Substitutions in an antibody Fv designed against a PAS domain-containing protein

The target was a PAS domain-containing protein from Bacteroidota, possibly a single domain of it: MPDLNLYNESLKNADLKDKSIIMPLMSWDIYSNYYQDLKAQNADFSQLTDLKIGYNWDLKIDLLEELQNNDTILVTNVDLKIEFASQGILEMTGYLPEEVIGKSPKMFQGEKTSEEKRQQIKEAILAQKPFEATVVNYRKSGETYDCHIRSFPVFNKKGQLSHFIALEKAA

The starting heavy chain (HC) and light chain (LC), each numbered sequentially, were: VH: QVQLVQSGAEVKKPGASVKVSCKASGYTDDLVYKNWVRQAPGQGLEWMGEIFFLTGSTYYDEKFQGRVTMTRDTSISTAYMELSRLRSDDTAVYYCAREKGWFENGLAYWGQGTTVTVSS VL: DIQMTQSPSFLSASVGDRVTITCRASQSVLSLLAWYQQKPEKAPKRLIYKASTLSSGVPSRFSGSGSGTEFTLTISSLQPEDFATYYCQQDGDLPFTFGQGTKLEIK

Modelled complex:
């Protein structure tokens, strides 16, 4: 990725009497990527909103804010199958969202994933309680990374467990 | 040590139903899928469906949709598979199998198998 | 449904040989593939899961590799007890289909 600070310093060092020249010097690839990221975030928010409406979620969190503040949002049904993965999963894990739909989140775990953390997650799921921890996960390549997870159950307005949401950041 | 013990062999006539049980001995784990797999004489393994032990939610292979019912009783760690409207080509060994836990893929534990013979 | 095709269907080899069995999926299953060994009149036994992870208690002469659509089970030095039928199974997308099997006989 371009070094934004170095790029900004290059703009400062240029003769700024002609500001129209500065704009043409910016890479079209940088603008295009930013625009595509915004479109991806809006598509993710629309899909999450469709889930919220379709399953009648009793959810108070701001889904757009959480998409902005986390690398990935995962949603599983009560059978622990992934029903939604935000676009950020590609950069975080190397998997495309469509590759993980219908799979179990255990696909991200491996030999180095702590047994203690696995047990804590299992207990939270069975108790239908929130969980927060940093766990070792595996990218599609097999490379490990630390994943900070905030997970919680989602109930519908009739009080029935509907889904689990995981808010994830690579550490 | 987890062990899956299945009910005994069954001989049935065409059109009947059979219900096979699969009891886990040892620890219980509600975050696992129990799978049912059959094998006709001299043939390969055929996946029939799964049941999530915590919720009882099922998924059946389309080939068996409408004839198979999978259930479980968490209080006795037992899964059941019922196949109705039996045909002679349902003659097979029926296996239950399960994951080791929610963190490990594949069917780590297998029952001994239940032979179901369908003949007139 | 994802079709799993094993190759070869039948294999004859000698003790000490290196044996390779392949499994092809009709579409990508990522690394969500398991290998099973089945001896006559016995339930299958899982050898490999997640394409390449060796199950506990399985001899190190067994190894698995591959991802996506092409997978390989290798026995580095065949032993008399390895005479069995071998199956792959994808567990990425429902229904979780098996390959047709590879019968391994020792010469």
């Amino acid at each position: 990725m371009p070094d934004l600070n170095l790029y900004n310093e290059s703009l400062k060092n240029a003769d700024l009497k002609d500001k129209s020249i500065i704009m043409p010097l910016m890479s079209w690839d940088i603008y295009s990527n930013y625009y595509q990221d915004l479109k991806a975030q809006n598509a993710d928010f629309s899909q999450l909103t469709d889930l919220k409406i379709g399953y009648n979620w009793d959810l108070k969190i701001d889904l757009l804010e959480e998409l902005q503040n986390n690398d990935t949002i995962l949603v599983t049904n009560v059978d622990l199958k992934i029903e939604f993965a935000s676009q950020g999963i590609l950069e975080m894990t190397g998997y495309l969202p469509e590759e993980v739909i219908g799979k179990s989140p255990k696909m991200f775990q491996g030999e180095k994933t702590s047994e203690e953390k696995r047990q804590q997650i299992k207990e939270a799921i069975l108790a239908q309680k929130p969980f927060e921890a940093t766990v070792v996960n595996y990218r599609k390549s097999g490379e490990t990374y630390d994943c900070h997870i905030r997970s919680f159950p989602v109930f519908n307005k009739k009080g029935q467990l509907s889904h689990f949401i995981a808010l994830e950041k690579a550490a | 040590q987890v062990q899956l013990v299945q009910s005994g062999a069954e001989v049935k006539k065409p059109g009947a139903s059979v219900k096979v049980s699969c009891k886990a001995s040892g620890y219980t784990d509600d975050l696992v899928y129990k799978n049912w797999v059959r094998q006709a004489p001299g043939q390969g393994l055929e996946w029939m469906g799964e049941i999530f032990f915590l919720t009882g939610s099922t998924y059946y292979d389309e080939k068996f949709q409408g004839r198979v019912t999978m259930t479980r009783d968490t209080s006795i760690s037992t899964a059941y598979m019922e196949l109705s409207r039996l045909r002679s080509d349902d003659t097979a060994v029926y296996y239950c199998a399960r994951e080791k836990g929610w963190f490990e893929n594949g069917l780590a534990y297998w029952g001994q198998g239940t032979t179901v013979t369908v003949s007139s | 449904d994802i079709q799993m095709t094993q190759s070869p269907s039948f294999l004859s080899a000698s003790v000490g040989d290196r044996v390779t069995i392949t499994c092809r999926a009709s579409q990508s299953v990522l690394s969500l593939l398991a290998w099973y060994q089945q001896k006559p009149e016995k339930a299958p036994k899982r050898l490999i899961y997640k394409a390449s992870t060796l199950s506990s208690g399985v001899p190190s002469r067994f190894s698995g590799s591959g991802s996506g659509t092409e997978f390989t089970l290798t026995i580095s030095s065949l032993q008399p007890e390895d005479f069995a039928t071998y199956y792959c199974q994808q567990d990425g997308d429902l229904p979780f289909t098996f390959g047709q099997g590879t019968k391994l006989e020792i010469k």

All structures and effects on binding were computed by a prediction model rather than measured.

The first design, HC F52S/LC D93Y, was predicted to hurt binding badly. In the starting sequence, HC F52 in CDR-H2 lay against target D79 and L80, and LC D93 in CDR-L3 formed a salt bridge with target K103. The variant could not be placed reliably on the target, and losing either the ring or the charge might have been responsible.

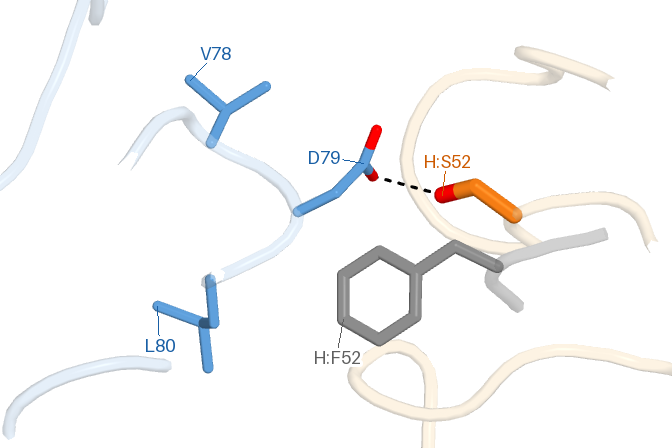
HC F52S beside target V78, D79 and L80, with the old side chain in gray, the new one in orange and target residues in blue. In every panel, a dashed line is a polar contact in that particular model; the discussion ignores those that don't recur across predictions.

HC F52Y was classed as strongly affinity-reducing in the prediction. It added only a hydroxyl to the ring, yet no dependable binding mode emerged. The space by target D79 and L80 may have been too tight or too poorly solvated for a polar tip.

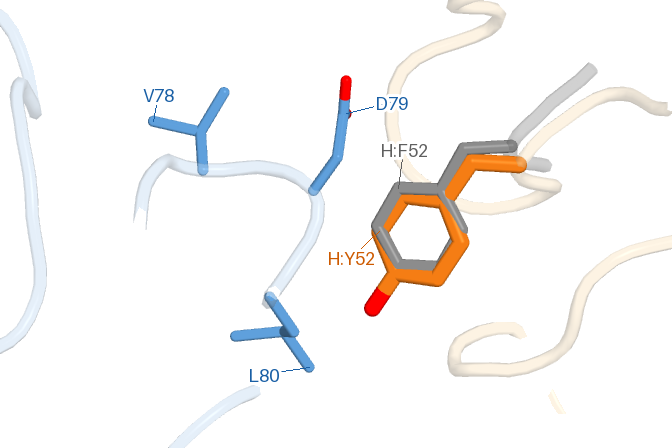
HC F52Y beside target V78, D79 and L80.

The HC Y33D/N105D design was expected to bind far less tightly than the parent sequence. HC Y33 in CDR-H1 had hydrogen-bonded to the backbone of target D79 and leaned on target K81, while HC N105 in CDR-H3 only grazed target K106. The variant's placement was uncertain. Trading a ring for a short acid near target D79 was a plausible cost, although neither substitution was tested alone.

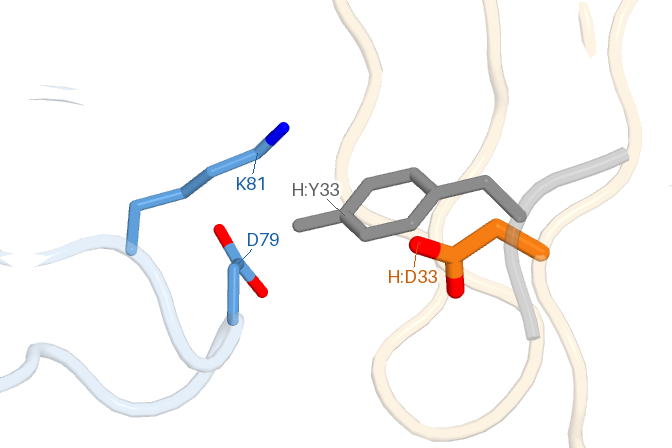
HC Y33D laid onto the parent sequence's pose, with target D79 and K81.

On the next prediction, HC Y33F made binding much stronger, and this design became the parent sequence. Phenylalanine gave up the hydrogen bond to the backbone of target D79 but stayed against target K81. Meanwhile, HC Y59 gained a hydrogen bond to target D79 and contact with target K81, which may have more than repaid the loss.

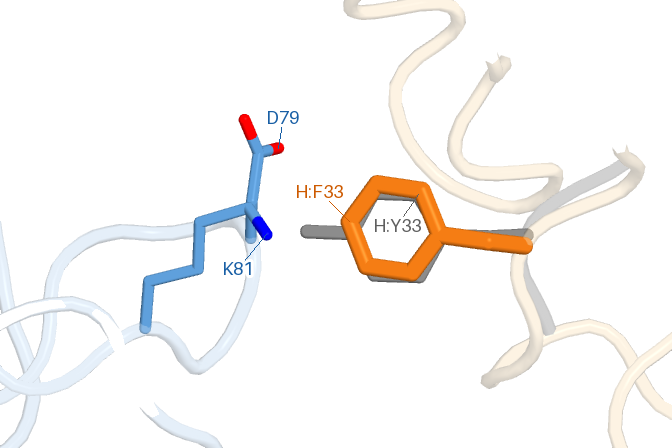
HC Y33F with target D79 and K81.

When introduced into this new parent sequence, HC F33R/T55R severely impaired modelled binding. HC R33 hydrogen-bonded to the backbone of target D79 but put a positive charge beside target K81. In CDR-H2, HC R55 kept threonine's contact with target V78 without its hydrogen bond to target D79, and HC Y59 lost its new contacts. Repulsion and a looser hold on target D79 probably both contributed.

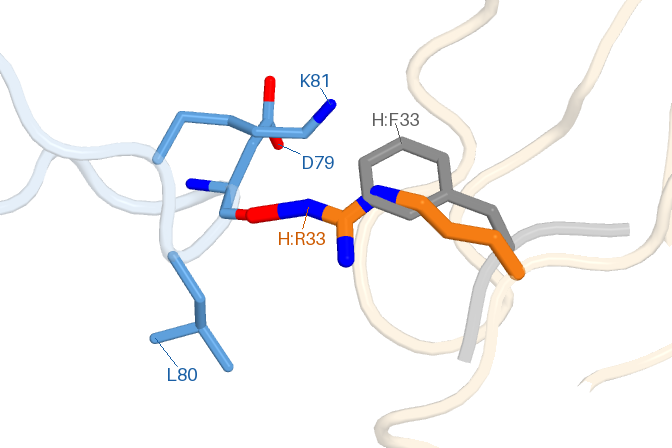
HC F33R with target D79, L80 and K81.

Against the parent sequence, HC F52K lost heavily on predicted affinity. A flexible, charged chain replaced the ring resting on target D79 and L80, and no convincing complex resulted. Together with the serine and tyrosine designs, this suggested that the site favored a nonpolar ring, despite the nearby acid.

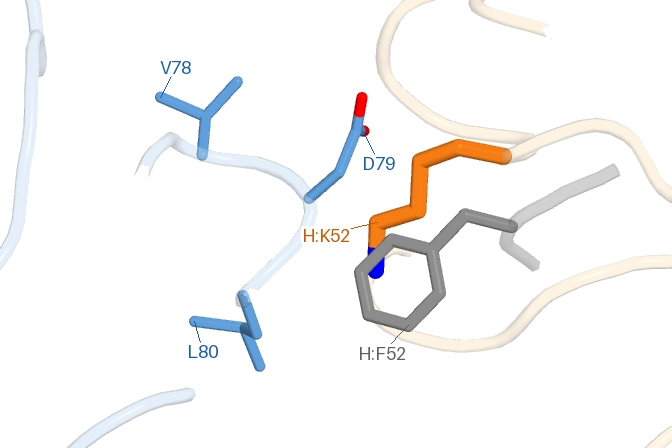
HC F52K beside target V78, D79 and L80.

HC L54E/T55L seemed, by computation, to hurt binding greatly. In CDR-H2, HC L54 had touched target L126, and HC T55 had met target V78 while hydrogen-bonding to target D79. The variant had no trustworthy pose, but each change looked mismatched: one put a charge against a leucine, and the other took a hydroxyl away from an aspartate.

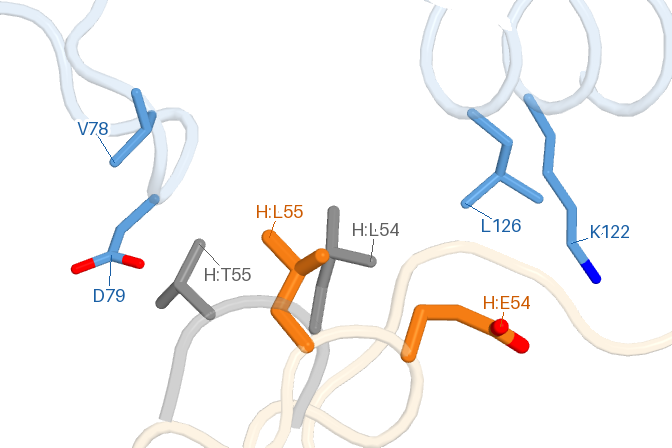
HC L54E/T55L with target V78, D79, K122 and L126.

The prediction marked HC D29S as sharply affinity-reducing. This CDR-H1 aspartate had formed a salt bridge with K122 on a target helix, which a neutral serine could not replace. The lost charge pair was the likely cause, though the variant's own contacts could not be established.

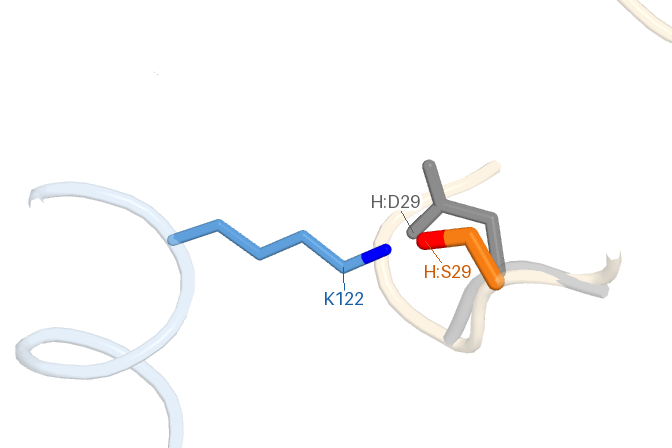
HC D29S laid onto the parent sequence's pose, with target K122.

The HC G101D/W102M design was predicted to bind more tightly than the parent sequence, and both substitutions were carried forward. In CDR-H3, HC G101 had only brushed target K106 and R118, whereas aspartate formed salt bridges with target R118 and K122. HC W102 had rested on target R118, while methionine settled against target L80, K122 and I125. HC F103 also gained contact with target I121 and K122, and HC E104 paired with target R118. An acid beside a flexible hydrophobe appeared to suit this partly basic, partly greasy helix, though neither could be credited alone.

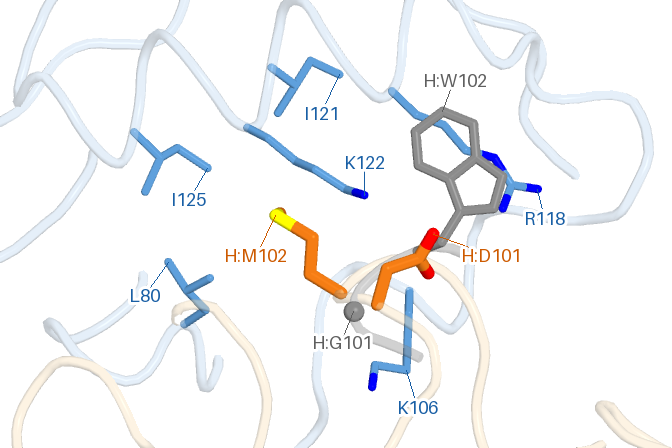
HC G101D/W102M, with the previous binder laid onto the new pose, among target L80, K106, R118, I121, K122 and I125.

As modelled, HC Y59H/F103H made binding weaker. In CDR-H2, HC H59 kept none of tyrosine's contacts with target D79 and K81. HC H103 added hydrogen bonds to target Q109 and the backbone of target R118, but lost phenylalanine's contact with target K122. Elsewhere, HC D101 lost its salt bridge to target R118, and HC L54 left target L126. The new hydrogen bonds, and added contacts with target K106, apparently did not make up the difference.

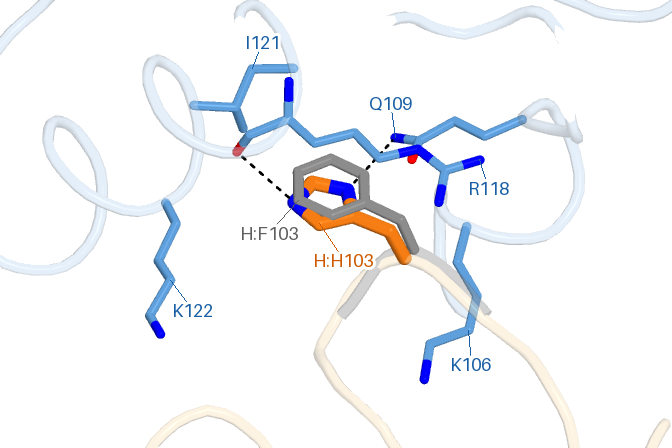
HC F103H among target K106, Q109, R118, I121 and K122.

Introducing HC S57G/LC L30N had little effect on predicted binding, and the parent sequence stayed. Glycine in CDR-H2 dropped serine's hydrogen bond to target D79. In CDR-L1, leucine had reached target Y95, E99 and K103, while asparagine retained only Y95. Gains elsewhere, including a salt bridge from HC K100 to target E115, may have balanced these losses.

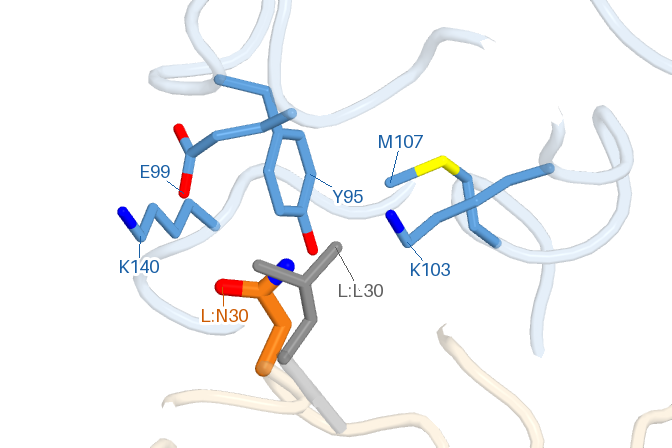
LC L30N with target Y95, E99, K103, M107 and K140.

HC D30E roughly tied with the parent sequence on computed affinity and was not kept. The CDR-H1 aspartate had made no consistent contact, and the longer glutamate only just reached target L126, as might be expected at the rim of an interface.

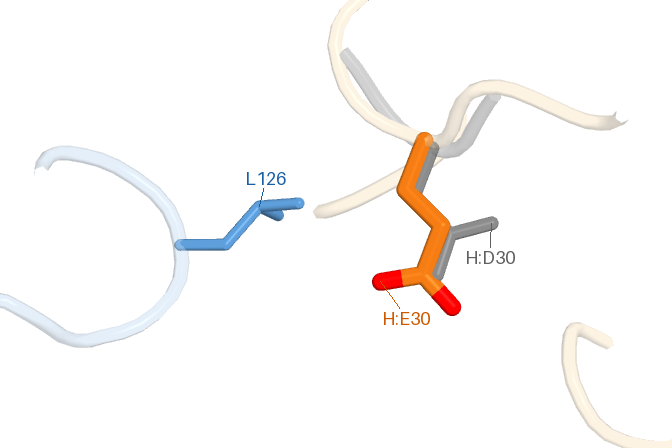
HC D30E near target L126.

HC F33Y/K34Y appeared to help binding in the prediction, and this design became the parent sequence. The restored HC Y33 hydrogen-bonded to the backbone of target D79 again and remained against target K81. HC Y59 lost its contacts with both, and LC G92 lost a backbone hydrogen bond to target K103. Neither lysine nor tyrosine at HC 34 steadily touched the target, so the contacts did not explain the gain. Since phenylalanine had earlier beaten tyrosine at HC 33, the preference there may have depended on its neighbor or on the altered CDR-H3.

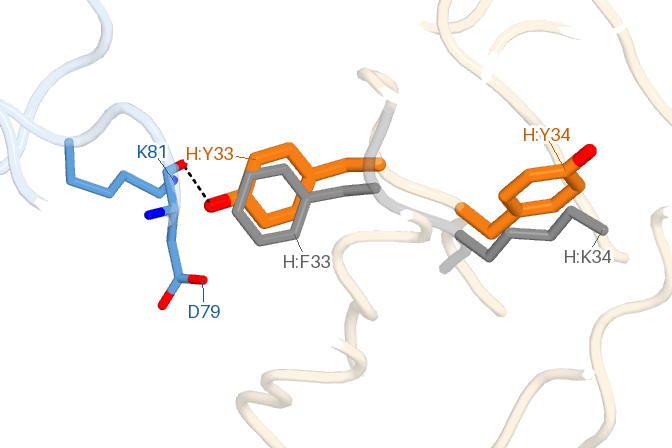
HC F33Y/K34Y with target D79 and K81.

HC L54Y/N105V was computed to be about affinity-neutral and was not carried forward. HC Y54 lay against target L126 as leucine had, and HC V105 met target K106 as asparagine had. Both positions seemed to tolerate a different side chain that preserved the contact.

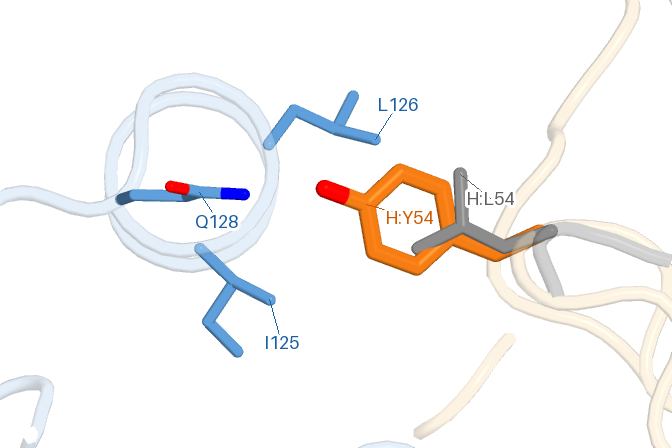
HC L54Y near target I125, L126 and Q128.

The HC D101W/LC T53K design was expected to bind less tightly than the parent sequence. HC W101 still touched target K122 but could not form aspartate's salt bridges with target R118 and K122. Its bulk may also have disturbed its neighbors, since HC M102 left target L80 and HC F103 left target K122. In CDR-L2, LC K53 scarcely reached target E111, where threonine had rested, so no compensating charge pair formed.

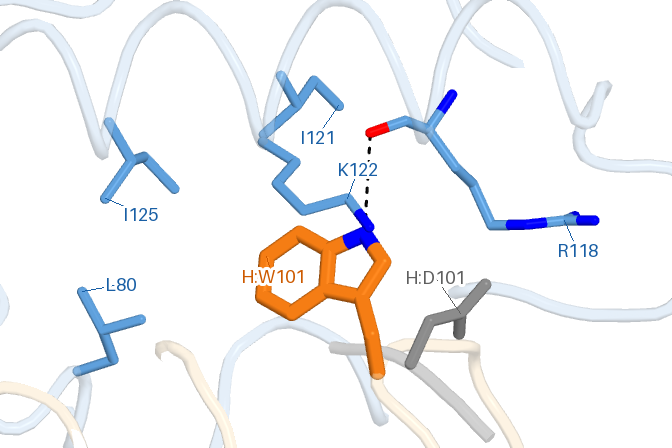
HC D101W among target L80, R118, I121, K122 and I125.

The best design overall differed from the start by HC K34Y/G101D/W102M, had a confidently modelled interface and was predicted to bind far better: VH: QVQLVQSGAEVKKPGASVKVSCKASGYTDDLVYYNWVRQAPGQGLEWMGEIFFLTGSTYYDEKFQGRVTMTRDTSISTAYMELSRLRSDDTAVYYCAREKDMFENGLAYWGQGTTVTVSS VL: DIQMTQSPSFLSASVGDRVTITCRASQSVLSLLAWYQQKPEKAPKRLIYKASTLSSGVPSRFSGSGSGTEFTLTISSLQPEDFATYYCQQDGDLPFTFGQGTKLEIK

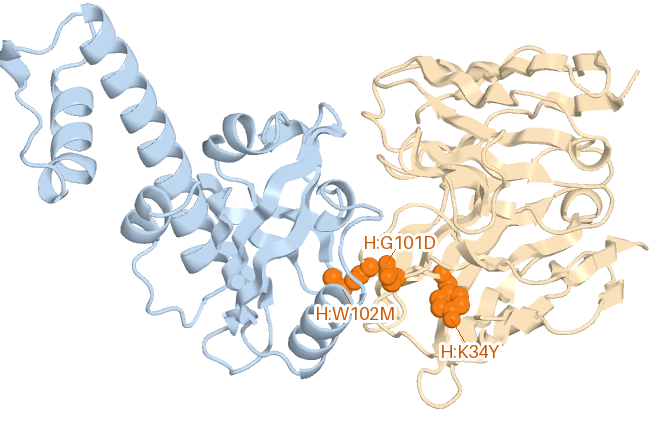
The whole final complex, with the target in pale blue, the binder in pale orange and the side chains that differ from the start as orange spheres.

Along the target helix carrying R118 and K122, the predictions favored acids at HC 29, 101 and 104, with nonpolar side chains at HC 31, 102 and 103 covering target I121, I125 and L126. Leucine or tyrosine served at HC 54. Around target V78 to K81, they favored phenylalanine at HC 52, an aromatic ring at HC 33 and threonine's hydroxyl at HC 55. The best design also paired HC Y33 with HC Y34 and kept salt bridges from HC E50, HC E99 and LC D93 to target K81, K106 and K103, respectively. HC 30, HC 57 and LC 30 looked more forgiving. Although many substitutions were tested only in pairs, the predictions argued against polar replacements at HC 52, charges at HC 33, an acid at HC 54, and removing the acids that faced the target's basic helix.